# Side-chain edits in a minibinder against an HNH endonuclease

The site on this HNH endonuclease posed a problem of mixed chemistry. A loop rich in glycine and proline lay alongside strands bearing hydrophobic, acidic and basic side chains, so a binder had to cover nonpolar surface while accommodating charges and exposed backbone. All structures and effects on binding described here were predicted by computation, and none was measured.

Target sequence: MTAGREDETGGPISGGPIDFDRLAVIRERFATDDRFTEVNDQPSFAPERLVCQYDRRLYPDRVQSARLEIVWFESGDFSLHYHETHETGAFNHRWDRHPSGHNTRDHIHPGPEAPTPGDDTTHPTDWRDVLSMALSEIDDRQRGFWIR

Starting sequence of the 84-residue minibinder: MEKYWAFFLYVDGDGVHFEEIEDVSAEEAVRLYEERYRRYLAAGDLGNAEGVRKLAARFAKHPAENSEDPEDAELFRRAYERFR

Computed backbone of the complex, before any changes:
């Protein structure tokens, strides 16, 4: 028995099988999106997640890199992790749909530290709307670097 | 002798986690997936158990079809059939 898992969740946590077909569709859609300089499967031969590197020109120099990581499950559950590397520190924000002992199934772990427990919310049902929501929130943050 | 990587994904209350174990033999790679699957089943973690089973099948399929070592390819082919 893994004490940390039981203590932390208070109940079963299920990731279930990865939706490889859904990830492939997302990869094709994002590969032509000019906000990303790279869109890669990880690992390439049996992709568990999609890693999308943002174009650095969207950010001030103090933000050294930024990426969005995408995991999607056959159940419709997902995890979207937005990460920035800064000269001193990082920014992390997640949008999640999965069972949790501390949150409702739909929740976020808000930036900059993505704390657990997170904040309960309701995400869109359609996967395209989920991604549009996350991309829009990231776009807003990017624009915010340039507004004094 | 060819070397392989084992990759794992699991979910808990902190989110999604990834683990890599590099430079293992074909036998060790298959054993790692079998052991992880059995461990999840024993813990009653049916979601992660199902996830590992399908991942193991997908992992095994590629080297079953592409390994230059016929003994490794056959070992992965049997693993694929077992996990699919």
């Amino acid at each position: 028995m893994t004490a940390g898992r039981e203590d932390e969740t208070g109940g079963p946590i299920s990731g279930g099988p990865i939706d490889f077909d859904r990830l492939a569709v997302i990869r094709e859609r994002f590969a032509t999106d000019d906000r990303f300089t790279e869109v890669n499967d990880q690992p390439s031969f049996a992709p568990e997640r999609l890693v999308c590197q943002y174009d650095r020109r969207l950010y001030p120099d103090r933000v050294q890199s930024a990426r969005l990581e995408i995991v999607w499950f056959e159940s419709g559950d997902f995890s979207l992790h937005y990460h920035e590397t800064h000269e001193t520190g990082a920014f992390n924000h997640r949008w999640d749909r999965h069972p949790s002992g501390h949150n409702t199934r739909d929740h976020i772990h808000p930036g900059p530290e993505a704390p657990t427990p997170g904040d309960d919310t309701t995400h869109p049902t359609d996967w395209r709307d989920v991604l549009s929501m996350a991309l829009s929130e990231i776009d807003d943050r990017q624009r915010g670097f340039w507004i004094r | 002798m060819e070397k392989y990587w084992a990759f794992f994904l699991y979910v808990d209350g902190d989110g999604v986690h990834f683990e890599e174990i590099e430079d293992v033999s074909a036998e060790e790679a298959v054993r790692l997936y079998e052991e992880r699957y059995r461990r999840y089943l024993a813990a009653g973690d049916l979601g992660n158990a199902e996830g590992v089973r399908k991942l193991a099948a997908r992992f095994a399929k590629h080297p079953a079809e592409n390994s230059e070592d016929p003994e490794d390819a056959e070992l992965f082919r049997r693993a694929y059939e077992r996990f699919r």

Each design was made from, and compared with, the best sequence up to that point, called the parent sequence. Edits always refer to the binder, and residues of the endonuclease are marked as the target's.

## Design 1: E50->R

E50->R, in the binder's second helix, was predicted to boost binding. With glutamate there, the binder could not be placed reliably on the target, whereas the arginine version adopted a defined position with R50 against target P17. The long arginine side chain may have suited the proline ring, although the lack of a dependable starting structure left packing and charge effects unresolved. The edit was carried forward.

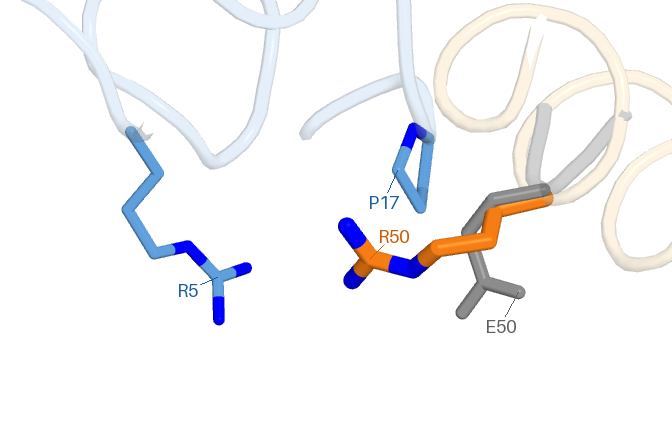
The E50->R edit, with the old side chain in gray, the new one in orange, and target R5 and P17 in blue. Here and below, any dashes link polar atoms that lie close in one sampled model; the discussion ignores those that don't recur across predictions.

## Design 2: N48->Q/L55->V

Together, N48->Q/L55->V in the second helix were predicted to diminish binding. In the parent sequence, the backbone of N48 formed a hydrogen bond with that of target S14, and L55 rested against target E48. After the edits, no reliable binding arrangement remained. Valine is shorter than leucine and less favorable in a helix, which might have contributed, but neither edit was tested alone. Both were discarded.

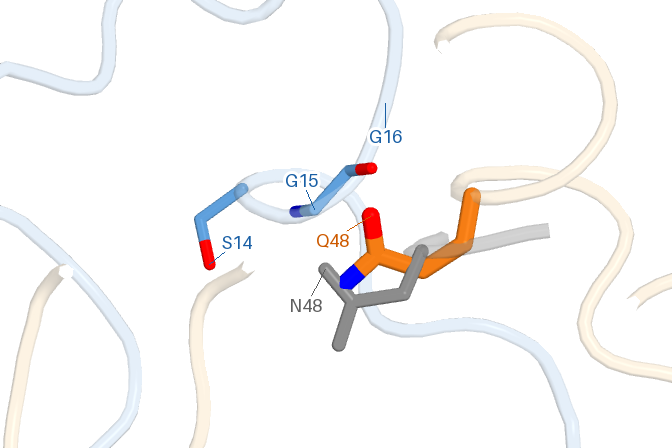
N48->Q, shown with target S14, G15 and G16.

## Design 3: W5->E/P63->F

The pair W5->E/P63->F was predicted to boost binding. Neither W5, in the first strand, nor P63, in the second helix, had maintained contact with the target. Afterward, E5 only grazed target F45, while F63 packed against it. Elsewhere, backbone hydrogen bonds from F8 to target E48 and from G13 to target S100 disappeared, as did the contact of V11 with target H98. The new aromatic pairing was a plausible source of the gain, though the two edits were not separated. Both entered the parent sequence.

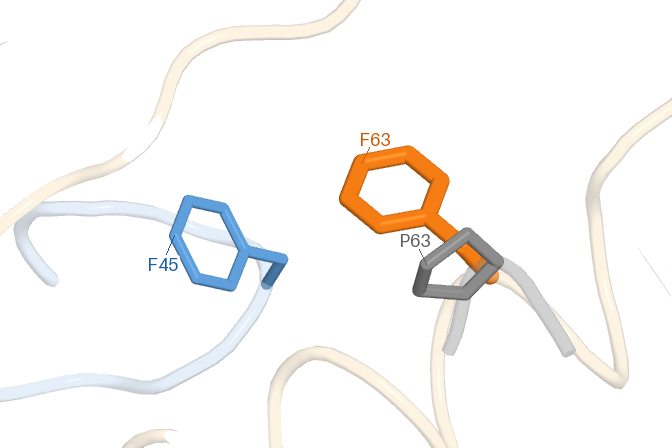
P63->F, shown with target F45.

## Design 4: L55->K

L55->K was predicted to diminish binding. Leucine had lain against target F45 and E48. Lysine kept the E48 contact and added a salt bridge to it but no longer reached F45, while the backbone of binder V11 gained a hydrogen bond to target S14. The ion pair perhaps failed to repay the lost nonpolar packing and the cost of drawing a charge out of water. L55 was retained.

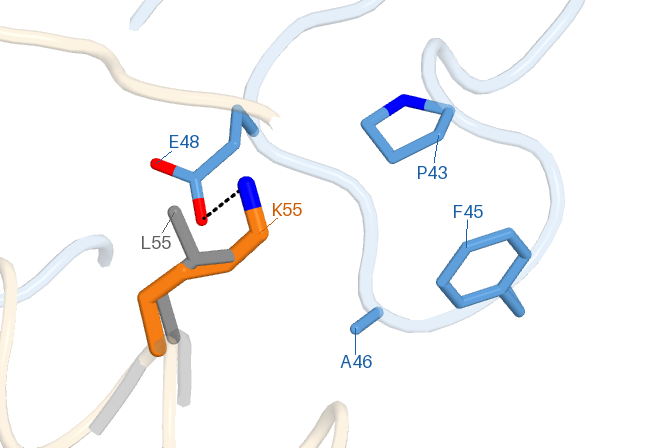
L55->K among target P43, F45, A46 and E48.

## Design 5: R50->W/K54->T

With R50->W/K54->T, both in the second helix, predicted binding was essentially unchanged. Tryptophan covered target P17 as arginine had. K54 had contacted target P17 and F20 and formed a salt bridge with target E74, and threonine preserved only the proline contact. Either those lost interactions mattered little or the broad tryptophan ring compensated for them. The parent sequence was kept.

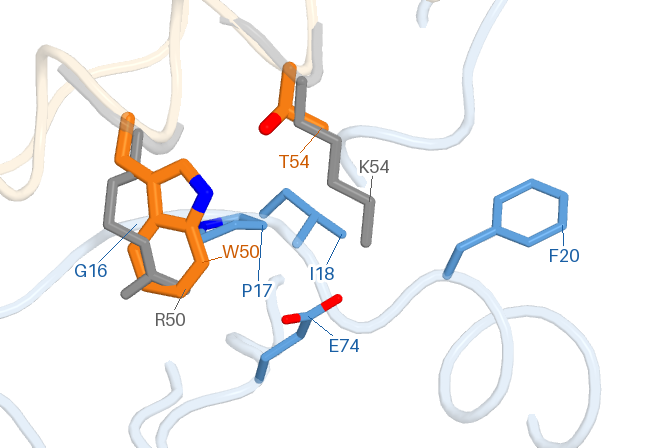
R50->W/K54->T with target G16, P17, I18, F20 and E74.

## Design 6: F7->R/D14->Y

The combination F7->R/D14->Y was predicted to diminish binding. In the first strand, F7 had packed against target P43, F45 and E48. Arginine retained P43 and formed a salt bridge with E48, but brought its positive charge near target R49. At loop position 14, a backbone hydrogen bond to target R94 gave way to tyrosine packing against target H102. Binder L55 also lost contact with target E48. Repulsion and poorer packing could both have contributed, and neither edit was kept.

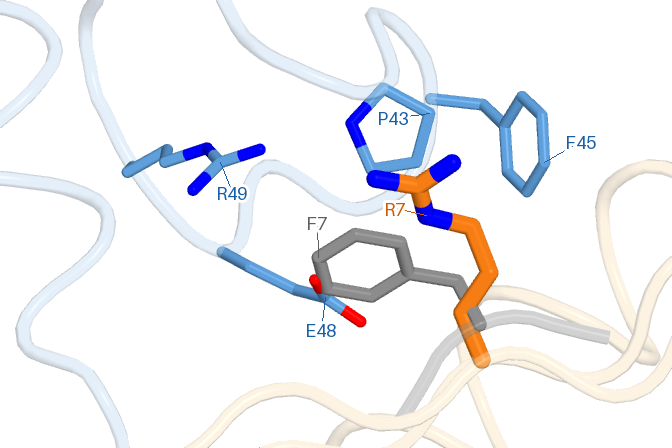
F7->R beside target P43, F45, E48 and R49.

## Design 7: F7->L/K54->E

F7->L/K54->E was predicted to diminish binding. Leucine still met target P43 but lost the contacts that phenylalanine had made with target F45 and E48. Glutamate at position 54 remained against target P17 and F20, without the salt bridge to target E74. Binder V11 regained contact with target H98. Reduced coverage at position 7, an acid placed near another acid, or both could explain the result. The parent sequence stood.

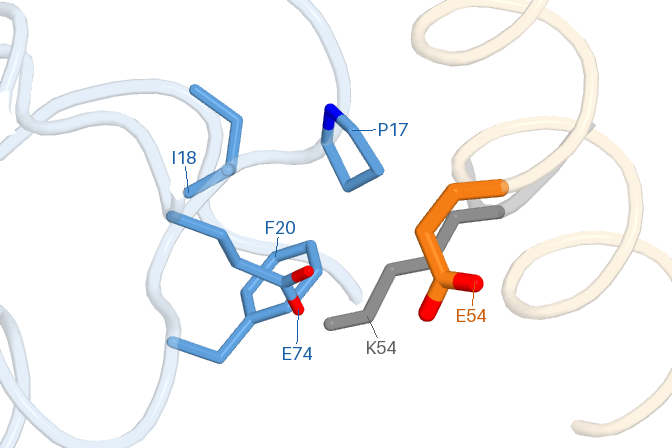
K54->E with target P17, I18, F20 and E74.

## Design 8: L55->H

L55->H was predicted to boost binding. Where leucine had touched target F45 and E48, histidine fitted against target P43, A46 and E48 and formed a hydrogen bond to E48. Its flat, polar ring apparently served both the nonpolar and the acidic parts of this patch. Lysine had also engaged the acid, but without gaining any new packing, which may explain the difference between them. H55 was carried forward.

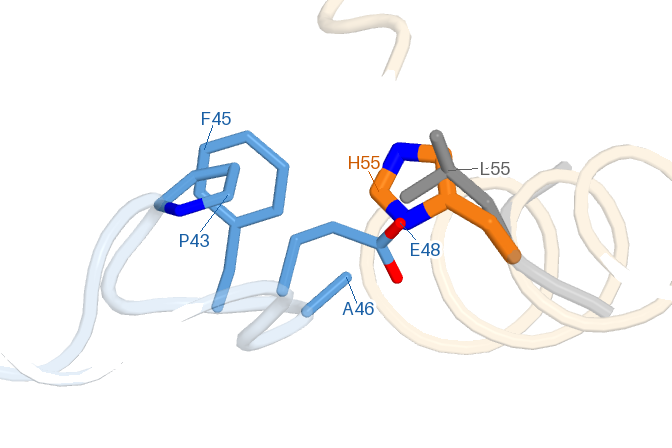
L55->H among target P43, F45, A46 and E48.

## Design 9: G15->K

G15->K, in the second strand, left predicted binding about the same. Glycine had made only glancing contact with target H98, and lysine placed its charge near the similarly charged target R94. Binder D14 gained contact with target T116, while E20 lost its hydrogen bond to target Q42. These changes may have been minor or offset one another. The edit was not adopted.

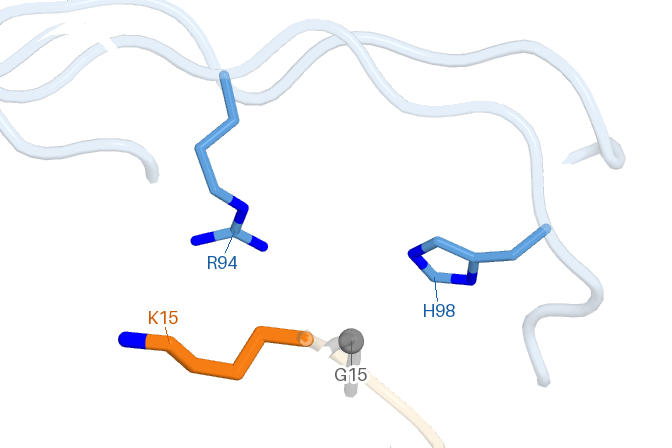
G15->K beside target R94 and H98.

## Design 10: E20->F/K54->R

No appreciable change in binding was predicted for E20->F/K54->R. In the second strand, phenylalanine gave up the hydrogen bond from E20 to target Q42 and merely brushed target Q42 and R49. Arginine reproduced both roles of K54, contacting target P17 and pairing with target E74, as might be expected of another long cation. Binder L9 lost contact with target I18. The parent sequence was retained.

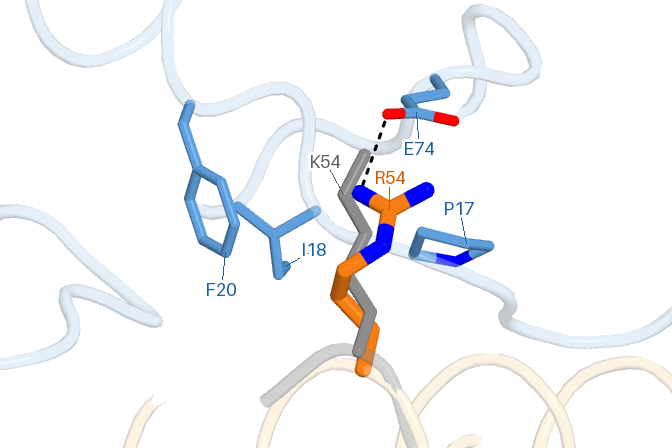
K54->R with target P17, I18, F20 and E74.

## Design 11: V11->M

The first-strand edit V11->M was predicted to be roughly neutral for binding. Valine had contacted target S14, G15 and F73. Methionine kept G15 and F73 and exchanged S14 for target H98, and the hydrogen bond from binder E20 to target Q42 was lost. The position seemed to accept either hydrophobic shape, with no advantage from extra length. V11 stayed.

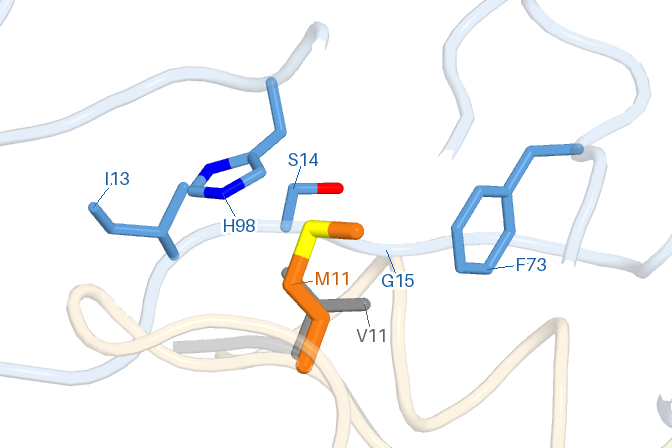
V11->M among target I13, S14, G15, F73 and H98.

## Design 12: G51->H

G51->H, in the second helix, was predicted to diminish binding. Glycine had lightly touched target G16 and P17. Histidine packed against target G16 and I18 and formed hydrogen bonds to the G16 backbone and target E48. However, binder L9 lost contact with target I18, and H55 with target P43. A side chain in this narrow space probably displaced its neighbors, at a cost greater than its own contacts returned. Glycine was kept.

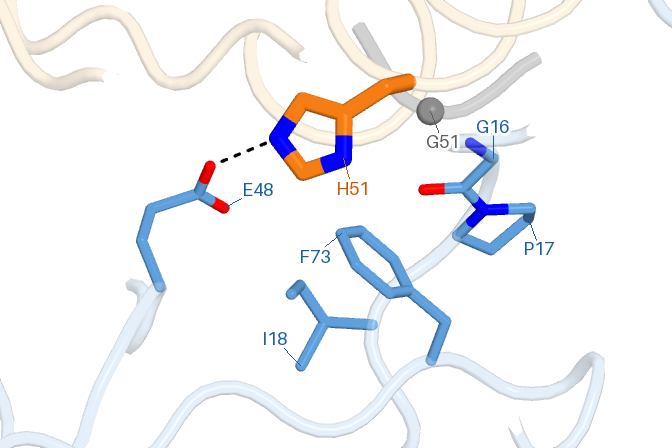
G51->H with target G16, P17, I18, E48 and F73.

## Design 13: F18->L/G51->H

F18->L/G51->H was predicted to diminish binding sharply. H51 made the same contacts as in the preceding design. In the second strand, F18 had spanned target R49 and V71, whereas leucine reached only R49. Binder F7 also lost contact with target E48. Because G51->H alone had been less damaging in the same parent sequence, the additional loss pointed to F18->L, plausibly through poorer coverage of the target valine. Neither edit was retained.

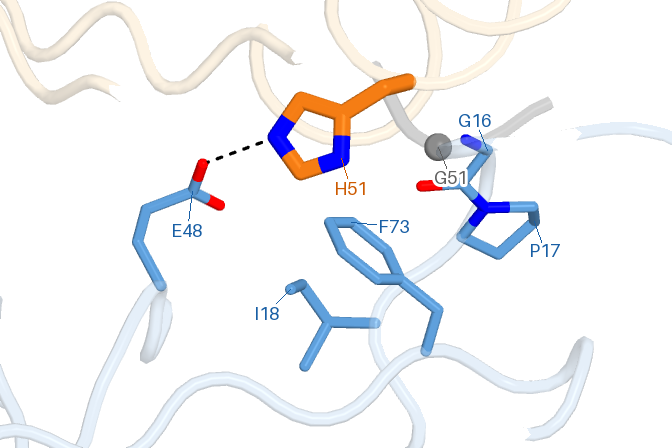
The G51->H edit of this pair, with target G16, P17, I18, E48 and F73.

## Design 14: R50->V

R50->V was predicted to diminish binding. Both residues contacted target P17, and valine even removed a positive charge from the vicinity of target R5, so the local contacts did not explain the result. Binder H55 did lose contact with target P43. A short, beta-branched residue might have covered the proline less fully or unsettled the helix. R50 remained in the parent sequence.

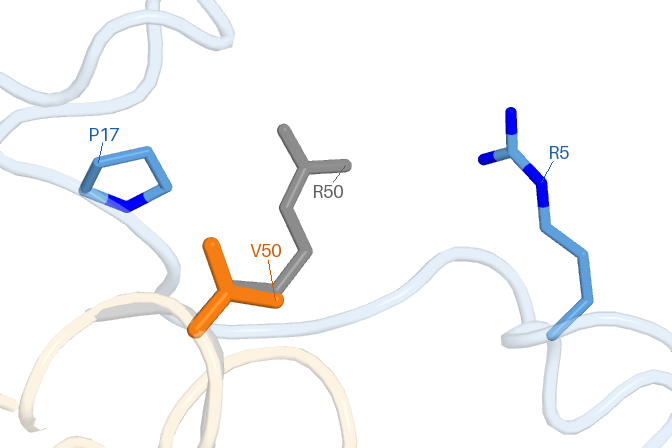
R50->V beside target R5 and P17.

## Design 15: H62->Y

After H62->Y, in the second helix, predicted binding stayed about level. Histidine and tyrosine each lay against target F45. Either ring apparently supplied enough flat surface, and the larger tyrosine found no additional partner. The edit was not carried forward.

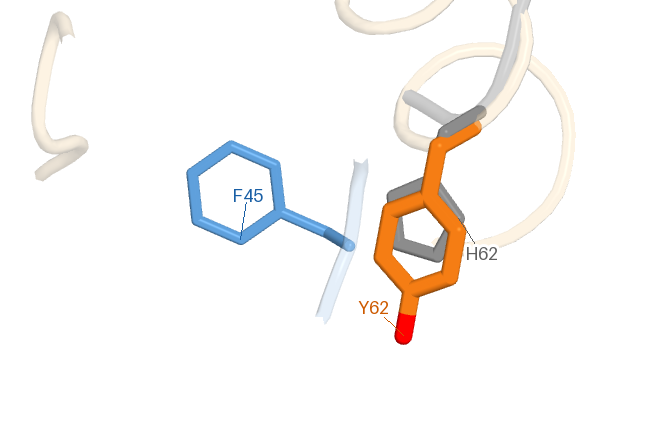
H62->Y, shown with target F45.

## Design 16: V16->S

The second-strand edit V16->S was predicted to diminish binding. Valine had nestled against target V71, F73 and S79, while serine only skimmed the last two. Target Q42 also lost its contact with binder F7 and its hydrogen bond with E20. A small hydroxyl-bearing side chain probably left this largely hydrophobic patch underfilled. V16 was kept.

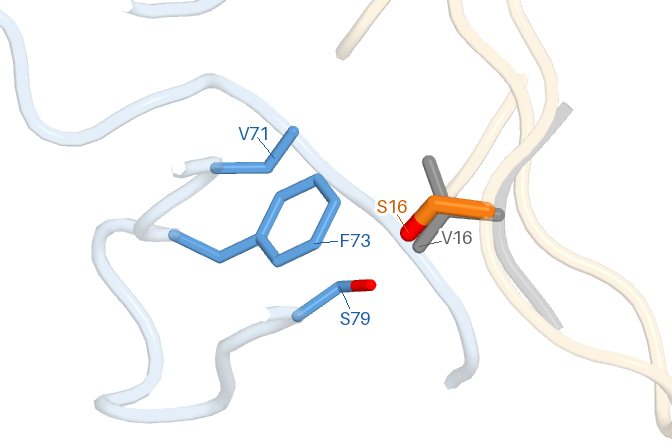
V16->S among target V71, F73 and S79.

## Design 17: F7->H

F7->H made little difference to predicted binding. Phenylalanine had contacted target Q42, P43 and E48, and histidine kept only P43. The backbone of binder L9 gained a hydrogen bond to target E48, but V11, E20 and H55 lost their respective interactions with target S14, Q42 and P43. The contacts did not readily explain so neutral an outcome, although the new bond or the retained flat ring may have helped. F7 stayed.

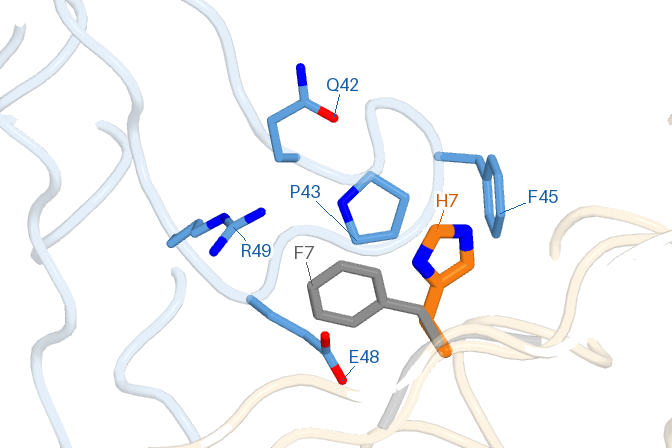
F7->H with target Q42, P43, F45, E48 and R49.

## Design 18: G51->M

G51->M was predicted to diminish binding greatly. In place of glycine's light contact with target G16 and P17, methionine pressed against target G15, G16 and F73. The hydrogen bond between the backbones of binder G47 and target G16 was lost. As with histidine, added bulk seemed to disturb the close fit of the helix against the target loop. The edit was discarded.

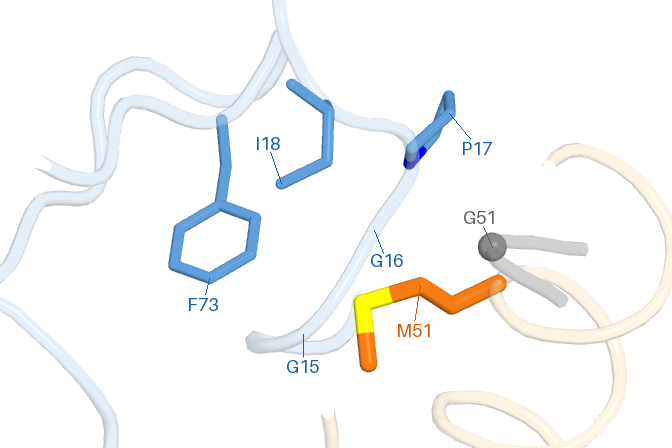
G51->M with target G15, G16, P17, I18 and F73.

## The resulting binder

The best sequence was design 8, which carried W5->E/E50->R/L55->H/P63->F. Together, these edits were predicted to boost binding greatly over the starting sequence, and the interface was modelled with confidence.

Final sequence: MEKYEAFFLYVDGDGVHFEEIEDVSAEEAVRLYEERYRRYLAAGDLGNARGVRKHAARFAKHFAENSEDPEDAELFRRAYERFR

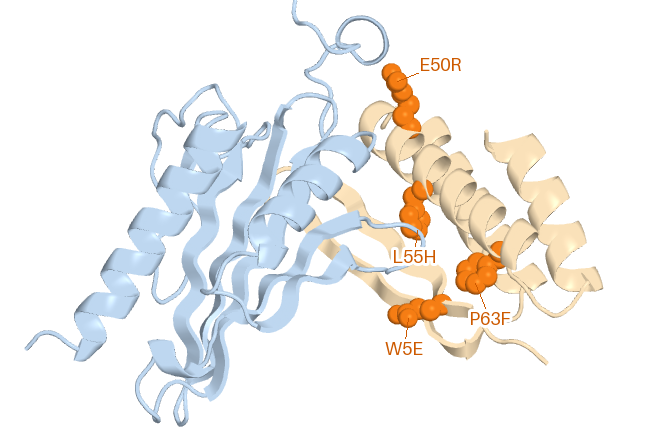
The whole final complex, with the target in pale blue, the binder in pale orange, and side chains that differ from the start as orange spheres.

## What this target asked of a binder

On the binder's strands, the predictions favored hydrophobic side chains over target V71 and F73, supplied by L9, V11, V16 and F18. Position 7 accepted either phenylalanine or histidine beside target P43. Backbone hydrogen bonds from G13, D14 and G47 reached target S100, R94 and G16, respectively.

Along the second helix, they favored arginine over glutamate or valine at position 50, glycine at 51, and a histidine at 55 that both packed and formed a hydrogen bond with target E48. Lysine or arginine at 54 paired with target E74, although that bridge was dispensable alongside W50. The rings of F59, H62 and F63 gathered around target F45, with tyrosine serving about equally at 62.

The predictions argued against bulk at 51, a small polar residue at 16, lysine at 55 and, at least alongside H51, leucine at 18. Arginine or leucine at 7, glutamate at 54 and valine at 55 were suspect only as members of paired edits. Overall, the predictions favored side chains that fitted the available space and preserved neighboring packing, and a new salt bridge or hydrogen bond was not sufficient by itself.